Designing a minibinder against a Roseobacteraceae type I secretion target repeat protein

The chemical problem at this site is how to cover bulky aromatic and aliphatic side chains while also satisfying the polar groups among them, including a carboxylate and backbone atoms. The target is a type I secretion target repeat protein from Roseobacteraceae, possibly just one domain of it, and the binder is a helical miniprotein of 63 residues. Nothing here is measured: all structures and effects on binding are computed predictions.

Target sequence: MSELLSDPFLNASPVLVATGLTAGTSIETANGNRTIDWLRLGDLIETLDDGLQPLRSINRQKMFGKGGNAPIRIASGVLGNVAPLLLAPQHRVLMSGWQAELYFGQEEVLVEARSLVNGTTVTREVVAHVEYVSLGFDDHQIILAHDAPVESDLPHHALSFRHAIGQCAGTRTPQLLARPAVEGNQAQLLSL

Starting binder: HLASEEEKVFYRKVLAFAWEEGVVTEAEAKAFLKVIREGRGVEQYLKENLPPGKYEEYAARAQ

Folding the sequences together gives this model.
């Protein structure tokens, strides 16, 4: 049997990059902005749609920051971010306003960070090592990272959903995104 | 004639080329988007409000 390193379903698949924000990223919380490094389960995090929501999961993964895992760097100001934002290539950010309508036909869409790479203000940054941190809530959320709107992790309760179904049936739909997502090949290079 | 959703995708591609090449300002791009969203007279508006020849150039590239 192929072991953990060769099993695509156990190794976070070589063709799939973990989502996440990098260490040092500032997150808006009930107590002001705090580094993602200091967050703990139950901390109240500001979300775009649902106000303060309790943090339900924190997933940390360390890896080489090369190839498909190299972080995407978004220069200060590009998404309204107050500092350079570094995140995993498949991690989605919220695009809104007239440019979202121009490129995607919708006022607000989630797009993968790698789709925004333009070689200037949004670049892929090869690093020796990177730690990605994913934050999960009861529902998929939009949170503020360096003041830029980014997606949360998918709800962590999906595995326990079957046990609670008699008491919570129909209250949540696992896997619902907070906004429509654009496929990577449909996200044209933006002039950011 | 009201533009279909497919035609609106096409017109937004034309506008995207104009924006990326600096042919229109942000204010002009927003005005174009409003016309595309409403769907009435879009082709004529683009022809009249882009520099000569640009609509035809961008339309060919947008197909």
């Amino acid at each position: 049997m192929s072991e953990l390193l060769s099993d695509p379903f156990l190794n976070a698949s070589p063709v799939l990059v973990a989502t996440g924000l990098t260490a040092g990223t500032s997150i808006e919380t009930a107590n002001g902005n705090r580094t993602i490094d200091w967050l703990r389960l139950g901390d109240l995090i500001e979300t775009l749609d649902d106000g303060l929501q309790p943090l339900r999961s924190i997933n940390r993964q360390k890896m080489f920051g090369k190839g498909g895992n190299a972080p995407i760097r978004i220069a200060s100001g590009v998404l309204g971010n107050v500092a350079p934002l570094l995140l995993a290539p498949q991690h989605r950010v919220l695009m809104s306003g007239w440019q979202a309508e121009l490129y995607f036909g919708q006022e607000e869409v989630l797009v993968e960070a790698r789709s925004l790479v333009n070689g200037t203000t949004v670049t892929r940054e090869v690093v020796a090592h990177v730690e990605y941190v994913s934050l999960g809530f009861d529902d998929h959320q939009i949170i503020l990272a360096h003041d830029a709107p980014v997606e949360s992790d998918l709800p962590h309760h999906a595995l326990s959903f079957r046990h609670a179904i008699g008491q919570c049936a129909g209250t949540r739909t696992p896997q619902l995104l907070a906004r429509p997502a654009v496929e990577g090949n449909q996200a044209q290079l933006l002039s950011l | 004639h009201l533009a279909s959703e497919e035609e609106k995708v096409f017109y937004r591609k034309v506008l995207a080329f104009a924006w990326e090449e600096g042919v229109v300002t942000e204010a002009e791009a927003k005005a174009f988007l409003k016309v595309i969203r409403e769907g009435r007279g879009v082709e004529q508006y683009l022809k009249e409000n882009l520099p000569p020849g640009k609509y035809e150039e961008y339309a060919a590239r947008a197909q």

At the start, the binder's first helix lays Arg12, Leu15, Ala16 and Trp19 against the target's Leu102, while the binder's Glu20 hydrogen-bonds to the target's Tyr103. The second helix gathers Glu26, Ala29, Lys30 and Leu33 around the target's Trp98, and the binder's Arg37 forms a salt bridge with the target's Glu101. From here on, residues numbered 98 or higher are the target's, and lower numbers are the binder's. Each round changes the running best and is compared with it.

1. With L33V+R37Y, the modelled complex seems about as tightly bound as before. On the second helix, Leu33 touches Trp98, Glu101 and Leu102, whereas the shorter valine reaches only Glu101. Tyr37 gives up the salt bridge and merely grazes that glutamate. Trp19 also loses Leu102, and Glu26 its hydrogen bond to Trp98. Arg12 gains a bond to the Leu102 backbone, which may compensate, but the contacts don't really explain the tie. The starting design stays.

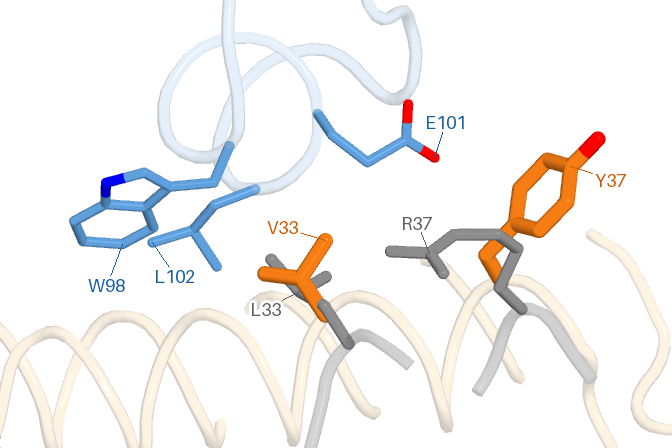
L33V+R37Y beside the target's Trp98, Glu101 and Leu102, with old side chains in gray, new ones in orange and target residues in blue. Throughout, dashed lines are the polar contacts of just the one model drawn; only those that persist from model to model count as bonds in the text.

2. In the A29S+K30Y variant, predicted recognition of the target is poorer. Both second-helix positions lie against Trp98 before and after, so no lost contact accounts for it. Serine may be an awkwardly polar neighbor for the indole, or tyrosine may fit less well than a flexible lysine. Neither change is kept.

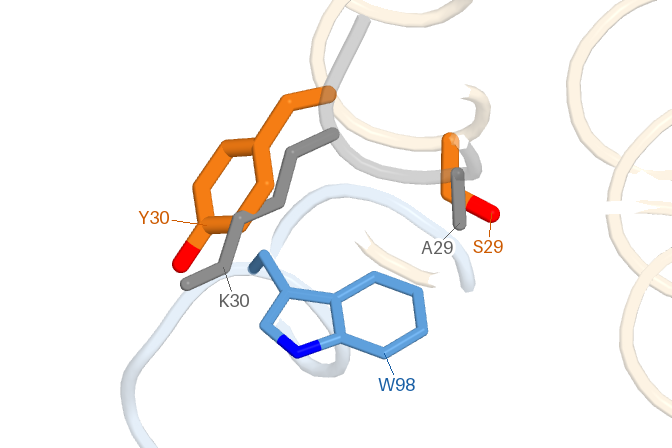
A29S+K30Y next to the target's Trp98.

3. The predicted affinity for R12F+A16G is severely compromised. In the running best, Arg12 hydrogen-bonds to the Glu101 backbone and touches Leu102 and Gly105, while Ala16 sits against Leu102 and Tyr103. The variant has no reliable placement on the target. Phenylalanine cannot donate that bond, and glycine both removes a methyl group and tends to destabilize helices, so either could be responsible.

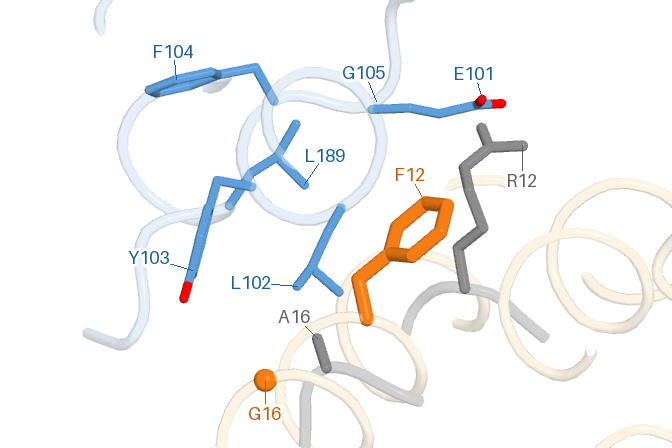
R12F+A16G with the target's Glu101, Leu102, Tyr103, Phe104, Gly105 and Leu189.

4. Going by the prediction, E20Q+K30R is probably a neutral change. Gln20 preserves glutamate's hydrogen bond to Tyr103 but not its packing, and Arg30 lies against Trp98 just as lysine does. Arg12 slips off Gly105. Both changes are conservative, and the result suggests that the bond to Tyr103 does not need a negative charge. The starting design remains the running best.

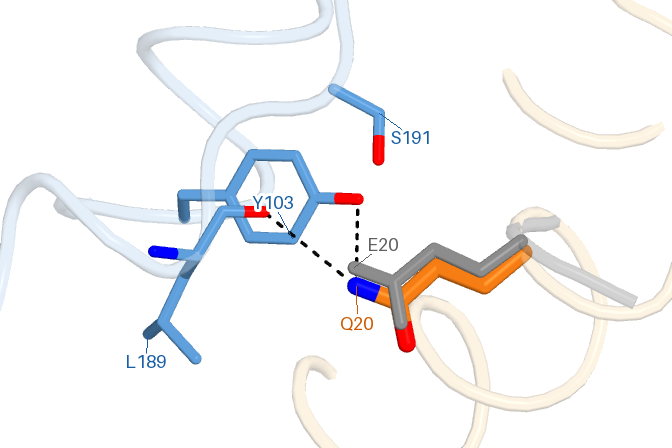
E20Q near the target's Tyr103, Leu189 and Ser191.

5. The short version for L33G+R37I: much worse predicted binding. No dependable complex emerges once the leucine spanning Trp98, Glu101 and Leu102 and the arginine paired with Glu101 are both gone. Round 1 tolerates losing the salt bridge, which makes glycine the likelier culprit: it leaves no side chain to pack and may loosen the second helix. Isoleucine could contribute too.

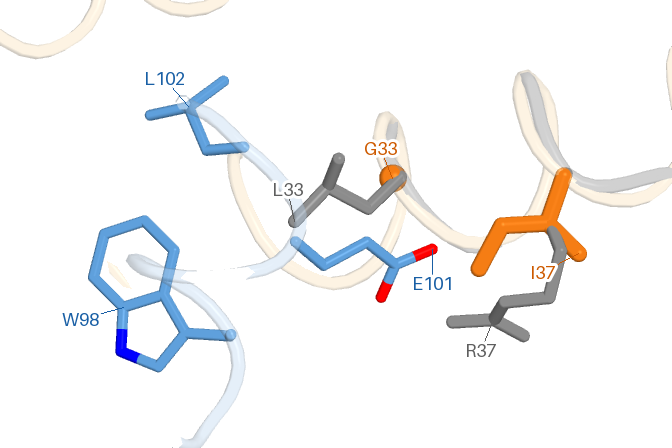
L33G+R37I laid onto the earlier design's pose, with the target's Trp98, Glu101 and Leu102.

6. With A16E+R37D, the modelled complex seems more loosely bound. Glu16 still touches Tyr103 but loses alanine's contact with Leu102, and it brings a charge to a greasy spot. Asp37 replaces the salt bridge with a negative charge close to Glu101. Repulsion would fit the other losses nearby, as Arg12 lets go of the Glu101 backbone and Gly105, and Leu33 leaves Glu101. The pair is dropped.

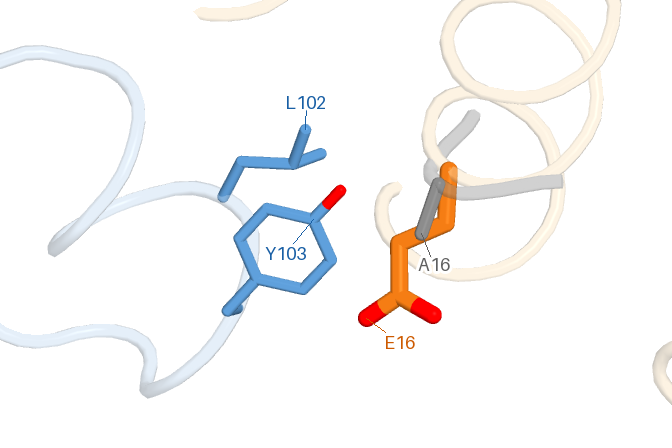
A16E beside the target's Leu102 and Tyr103.

7. In the A16I+E20K variant, predicted recognition is far better. Ile16 keeps alanine's contacts with Leu102 and Tyr103 and also reaches Leu189 and Leu192, at the target's C-terminal end. One helical turn along, Lys20 trades glutamate's hydrogen bond to Tyr103 for one to the Leu190 backbone, while resting against Tyr103 and Leu192. Lys13 now touches Leu189, and Arg12 bonds to the Leu102 backbone. The likely reason for the gain is that the first helix now joins two hydrophobic parts of the target, with lysine offering both a nonpolar stem and a donor at its tip. Both changes enter the running best.

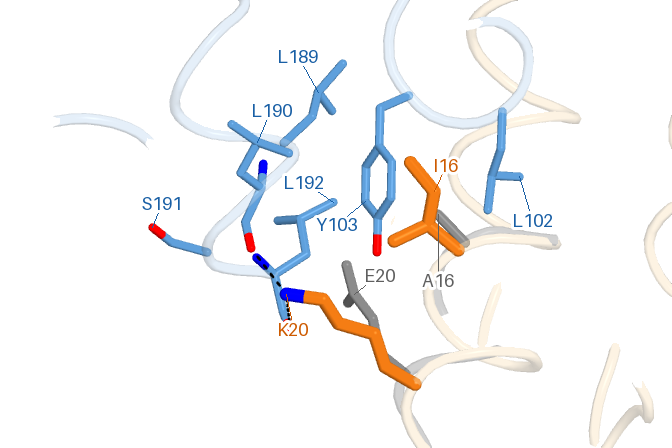
A16I+E20K among the target's Leu102, Tyr103, Leu189, Leu190, Ser191 and Leu192.

8. The computed affinity for V9A+I16A is compromised. Position 9, on the first helix, has no lasting contact with the target as either residue, so the return to Ala16 is the probable cause. It retains Leu102 and Tyr103 but cannot reach Leu189 or Leu192. Lys20 also loses Tyr103 and its bond to Leu190, and Arg12 its bond to Leu102, as though isoleucine helps seat its neighbors. Ile16 stays.

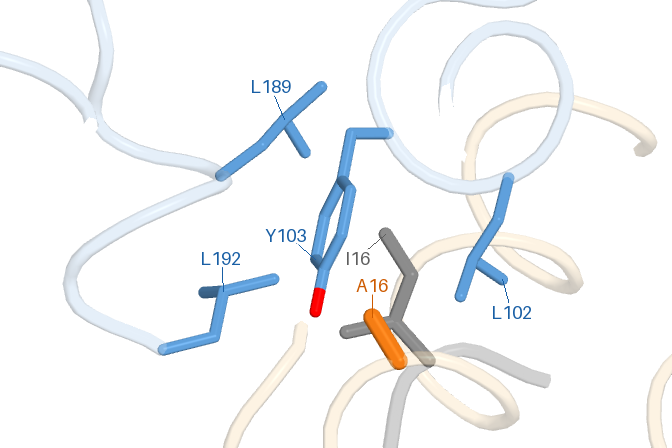
I16A with the target's Leu102, Tyr103, Leu189 and Leu192.

9. Going by the model, E26R+R37Y is probably a much worse binder. Arg26 still lies against Trp98 but, unlike glutamate, cannot accept a hydrogen bond from the indole. Tyr37 loses the salt bridge and makes no persistent contact. Leu33 comes off Trp98, and Arg12 off the Glu101 backbone. Round 1 loses the same indole bond and salt bridge without harm, so arginine itself may be unwelcome at 26, though the backgrounds differ.

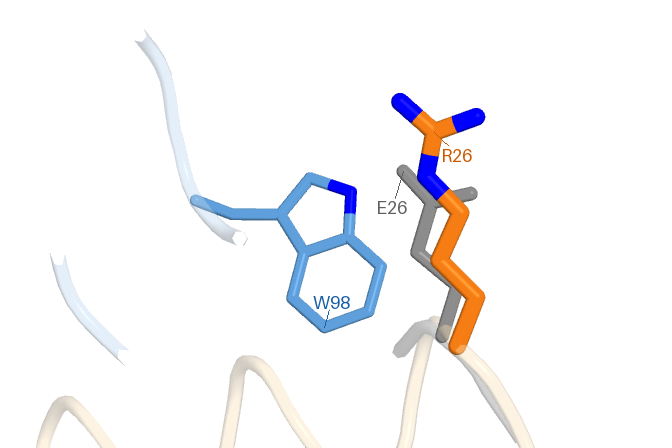
E26R next to the target's Trp98.

10. The short version for I16L+L33K: binding is predicted to be far worse. The model cannot settle on a bound arrangement. Leucine is as hydrophobic as isoleucine but branches differently, so it may fit less well among Leu102, Tyr103, Leu189 and Leu192. Lys33 puts a charge where leucine covers Trp98 and Leu102. That seems the harsher change, but the two cannot be separated.

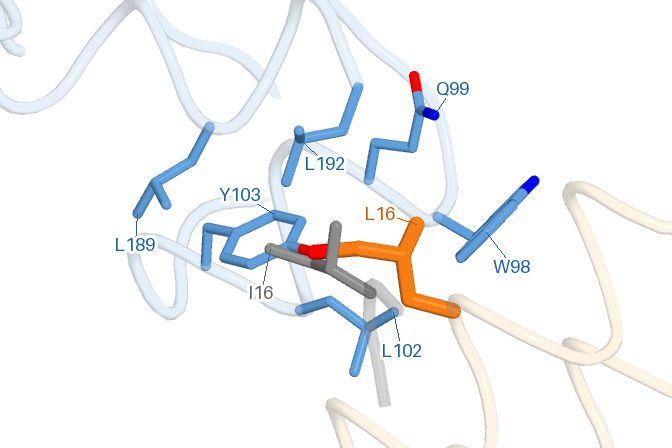
I16L with the target's Trp98, Gln99, Leu102, Tyr103, Leu189 and Leu192.

11. With K13I+T25S, the modelled complex seems more tightly bound. Position 13, on the first helix, touches Leu189 as either lysine or isoleucine, and position 25, in the loop between the helices, has no regular target contact either way. A fully nonpolar side chain plausibly suits Leu189 better, although the contacts look the same and serine could act through the loop. Both changes are carried forward.

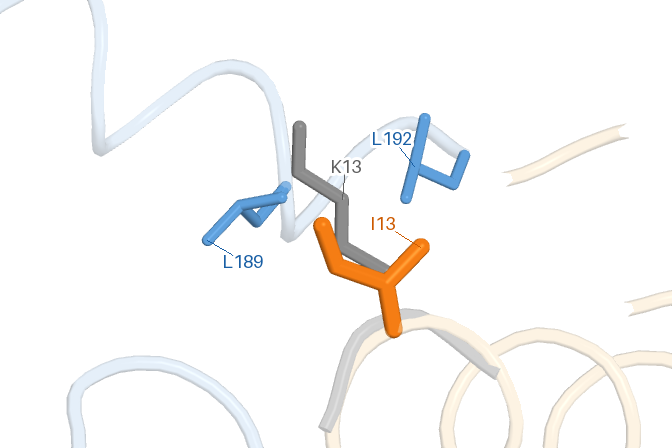
K13I beside the target's Leu189 and Leu192.

12. In the I16A+K20E variant, predicted recognition is far poorer. This undoes round 7. Ala16 falls back to Leu102 and Tyr103, and Glu20 resumes its hydrogen bond to Tyr103, giving up Leu192 and the Leu190 backbone. Neither position now reaches the C-terminal leucines, and the presence of Ile13 does not make up for it.

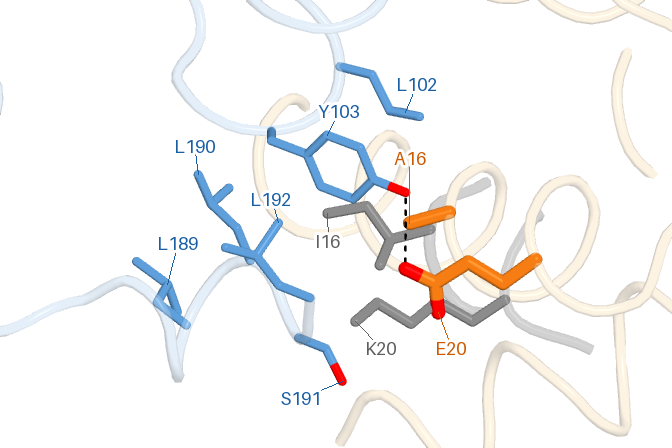
I16A+K20E among the target's Leu102, Tyr103, Leu189, Leu190, Ser191 and Leu192.

13. The predicted affinity for K20Y+L33F is badly compromised. There is no trustworthy pose from which to read new contacts. Rigid rings replace the lysine that reaches the Leu190 backbone and the leucine that fits against Trp98, Glu101 and Leu102. Crowding at either place is plausible, and would mean that extra hydrophobic bulk helps only where its shape fits.

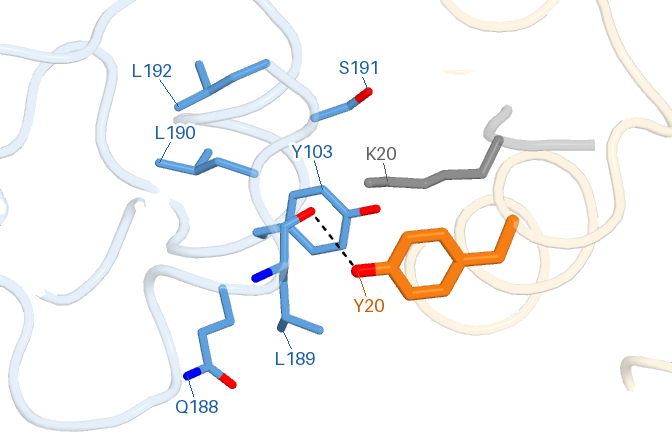
K20Y near the target's Tyr103, Gln188, Leu189, Leu190, Ser191 and Leu192.

14. On the computed evidence, R12L+K20F is probably a far worse binder. Here too, the binder finds no convincing position. Arg12 and Lys20 donate hydrogen bonds to the backbone of Leu102 and Leu190 respectively, and neither replacement side chain can do so. Those bonds may be what holds the first helix in register over the hydrophobic surface.

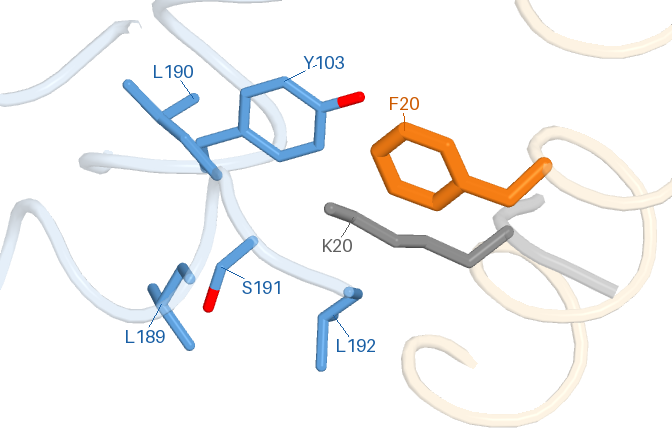
K20F with the target's Tyr103, Leu189, Leu190, Ser191 and Leu192.

15. The short version for I16M+K20R: much worse binding is expected. Met16 keeps Tyr103 and Leu189 but misses Leu102 and Leu192. Arg20 still touches Leu192, but leaves Tyr103 and bonds to the backbone of Leu192 instead of Leu190. The contact between Phe17 and Leu192 disappears as well. Hydrophobicity and charge are both conserved, so the loss probably comes down to shape and reach.

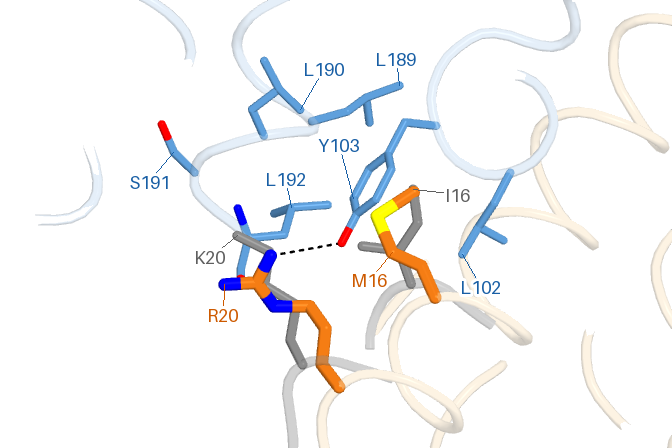
I16M+K20R among the target's Leu102, Tyr103, Leu189, Leu190, Ser191 and Leu192.

16. With V9R+K20E, the modelled complex seems far more loosely bound. Its geometry is too uncertain to interpret. Val9 has no stable target contact to lose, whereas Glu20 cannot replace lysine as a donor to the Leu190 backbone. That points toward position 20, without excluding an effect from the new arginine.

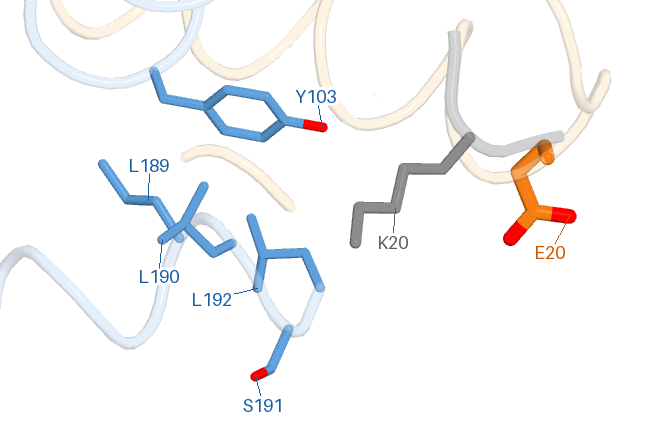
K20E laid onto the earlier design's pose, with the target's Tyr103, Leu189, Leu190, Ser191 and Leu192.

17. In the K20E+F32M variant, predicted recognition is much poorer. Position 32, on the second helix, stays out of the interface as either residue, though it could affect the binder's fold. Glu20 bonds to Tyr103 and abandons Leu190 and Leu192, and Ile16, although unchanged, loses Leu189 and Leu192. Taken with round 8, this suggests that Ile16 and Lys20 each need the other to engage the target's C-terminal end fully.

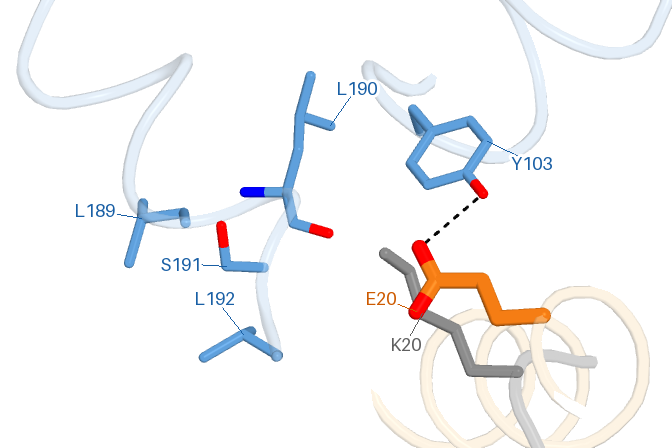
K20E with the target's Tyr103, Leu189, Leu190, Ser191 and Leu192.

The overall best is the design from round 11, carrying K13I+A16I+E20K+T25S. It is predicted to bind far better than the start, and its interface is modelled with confidence.

Final binder: HLASEEEKVFYRIVLIFAWKEGVVSEAEAKAFLKVIREGRGVEQYLKENLPPGKYEEYAARAQ

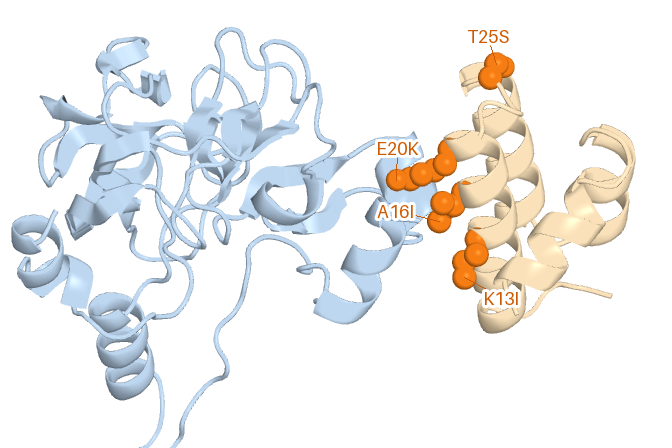
The whole final complex, with the target in pale blue, the binder in pale orange and the side chains that differ from the start as orange spheres.

The predictions favor a binder whose first helix bridges the target's Leu102 and Tyr103 to its Leu189 and Leu192. That calls for a branched hydrophobe at 16, with isoleucine the best tried, paired with lysine at 20 to reach the Leu190 backbone. Ile13 and Phe17 extend the nonpolar cover, Leu15 and Trp19 stay against Leu102, and Arg12 supplies a further backbone hydrogen bond. Around Trp98, the favored set is Glu26, a small Ala29, lysine or arginine at 30 and an aliphatic residue at 33. Arg37 complements Glu101, though that salt bridge is dispensable in one setting.

Since the changes come in pairs, the warnings are inferences. The predictions argue against glycine at 16 or 33, an acid at 16 or 37, nonpolar replacements for Arg12, arginine at 26, and lysine or phenylalanine at 33. With Ile16 in place, they disfavor glutamate or an aromatic ring at 20, and even close substitutes for the Ile16 and Lys20 pair deserve caution.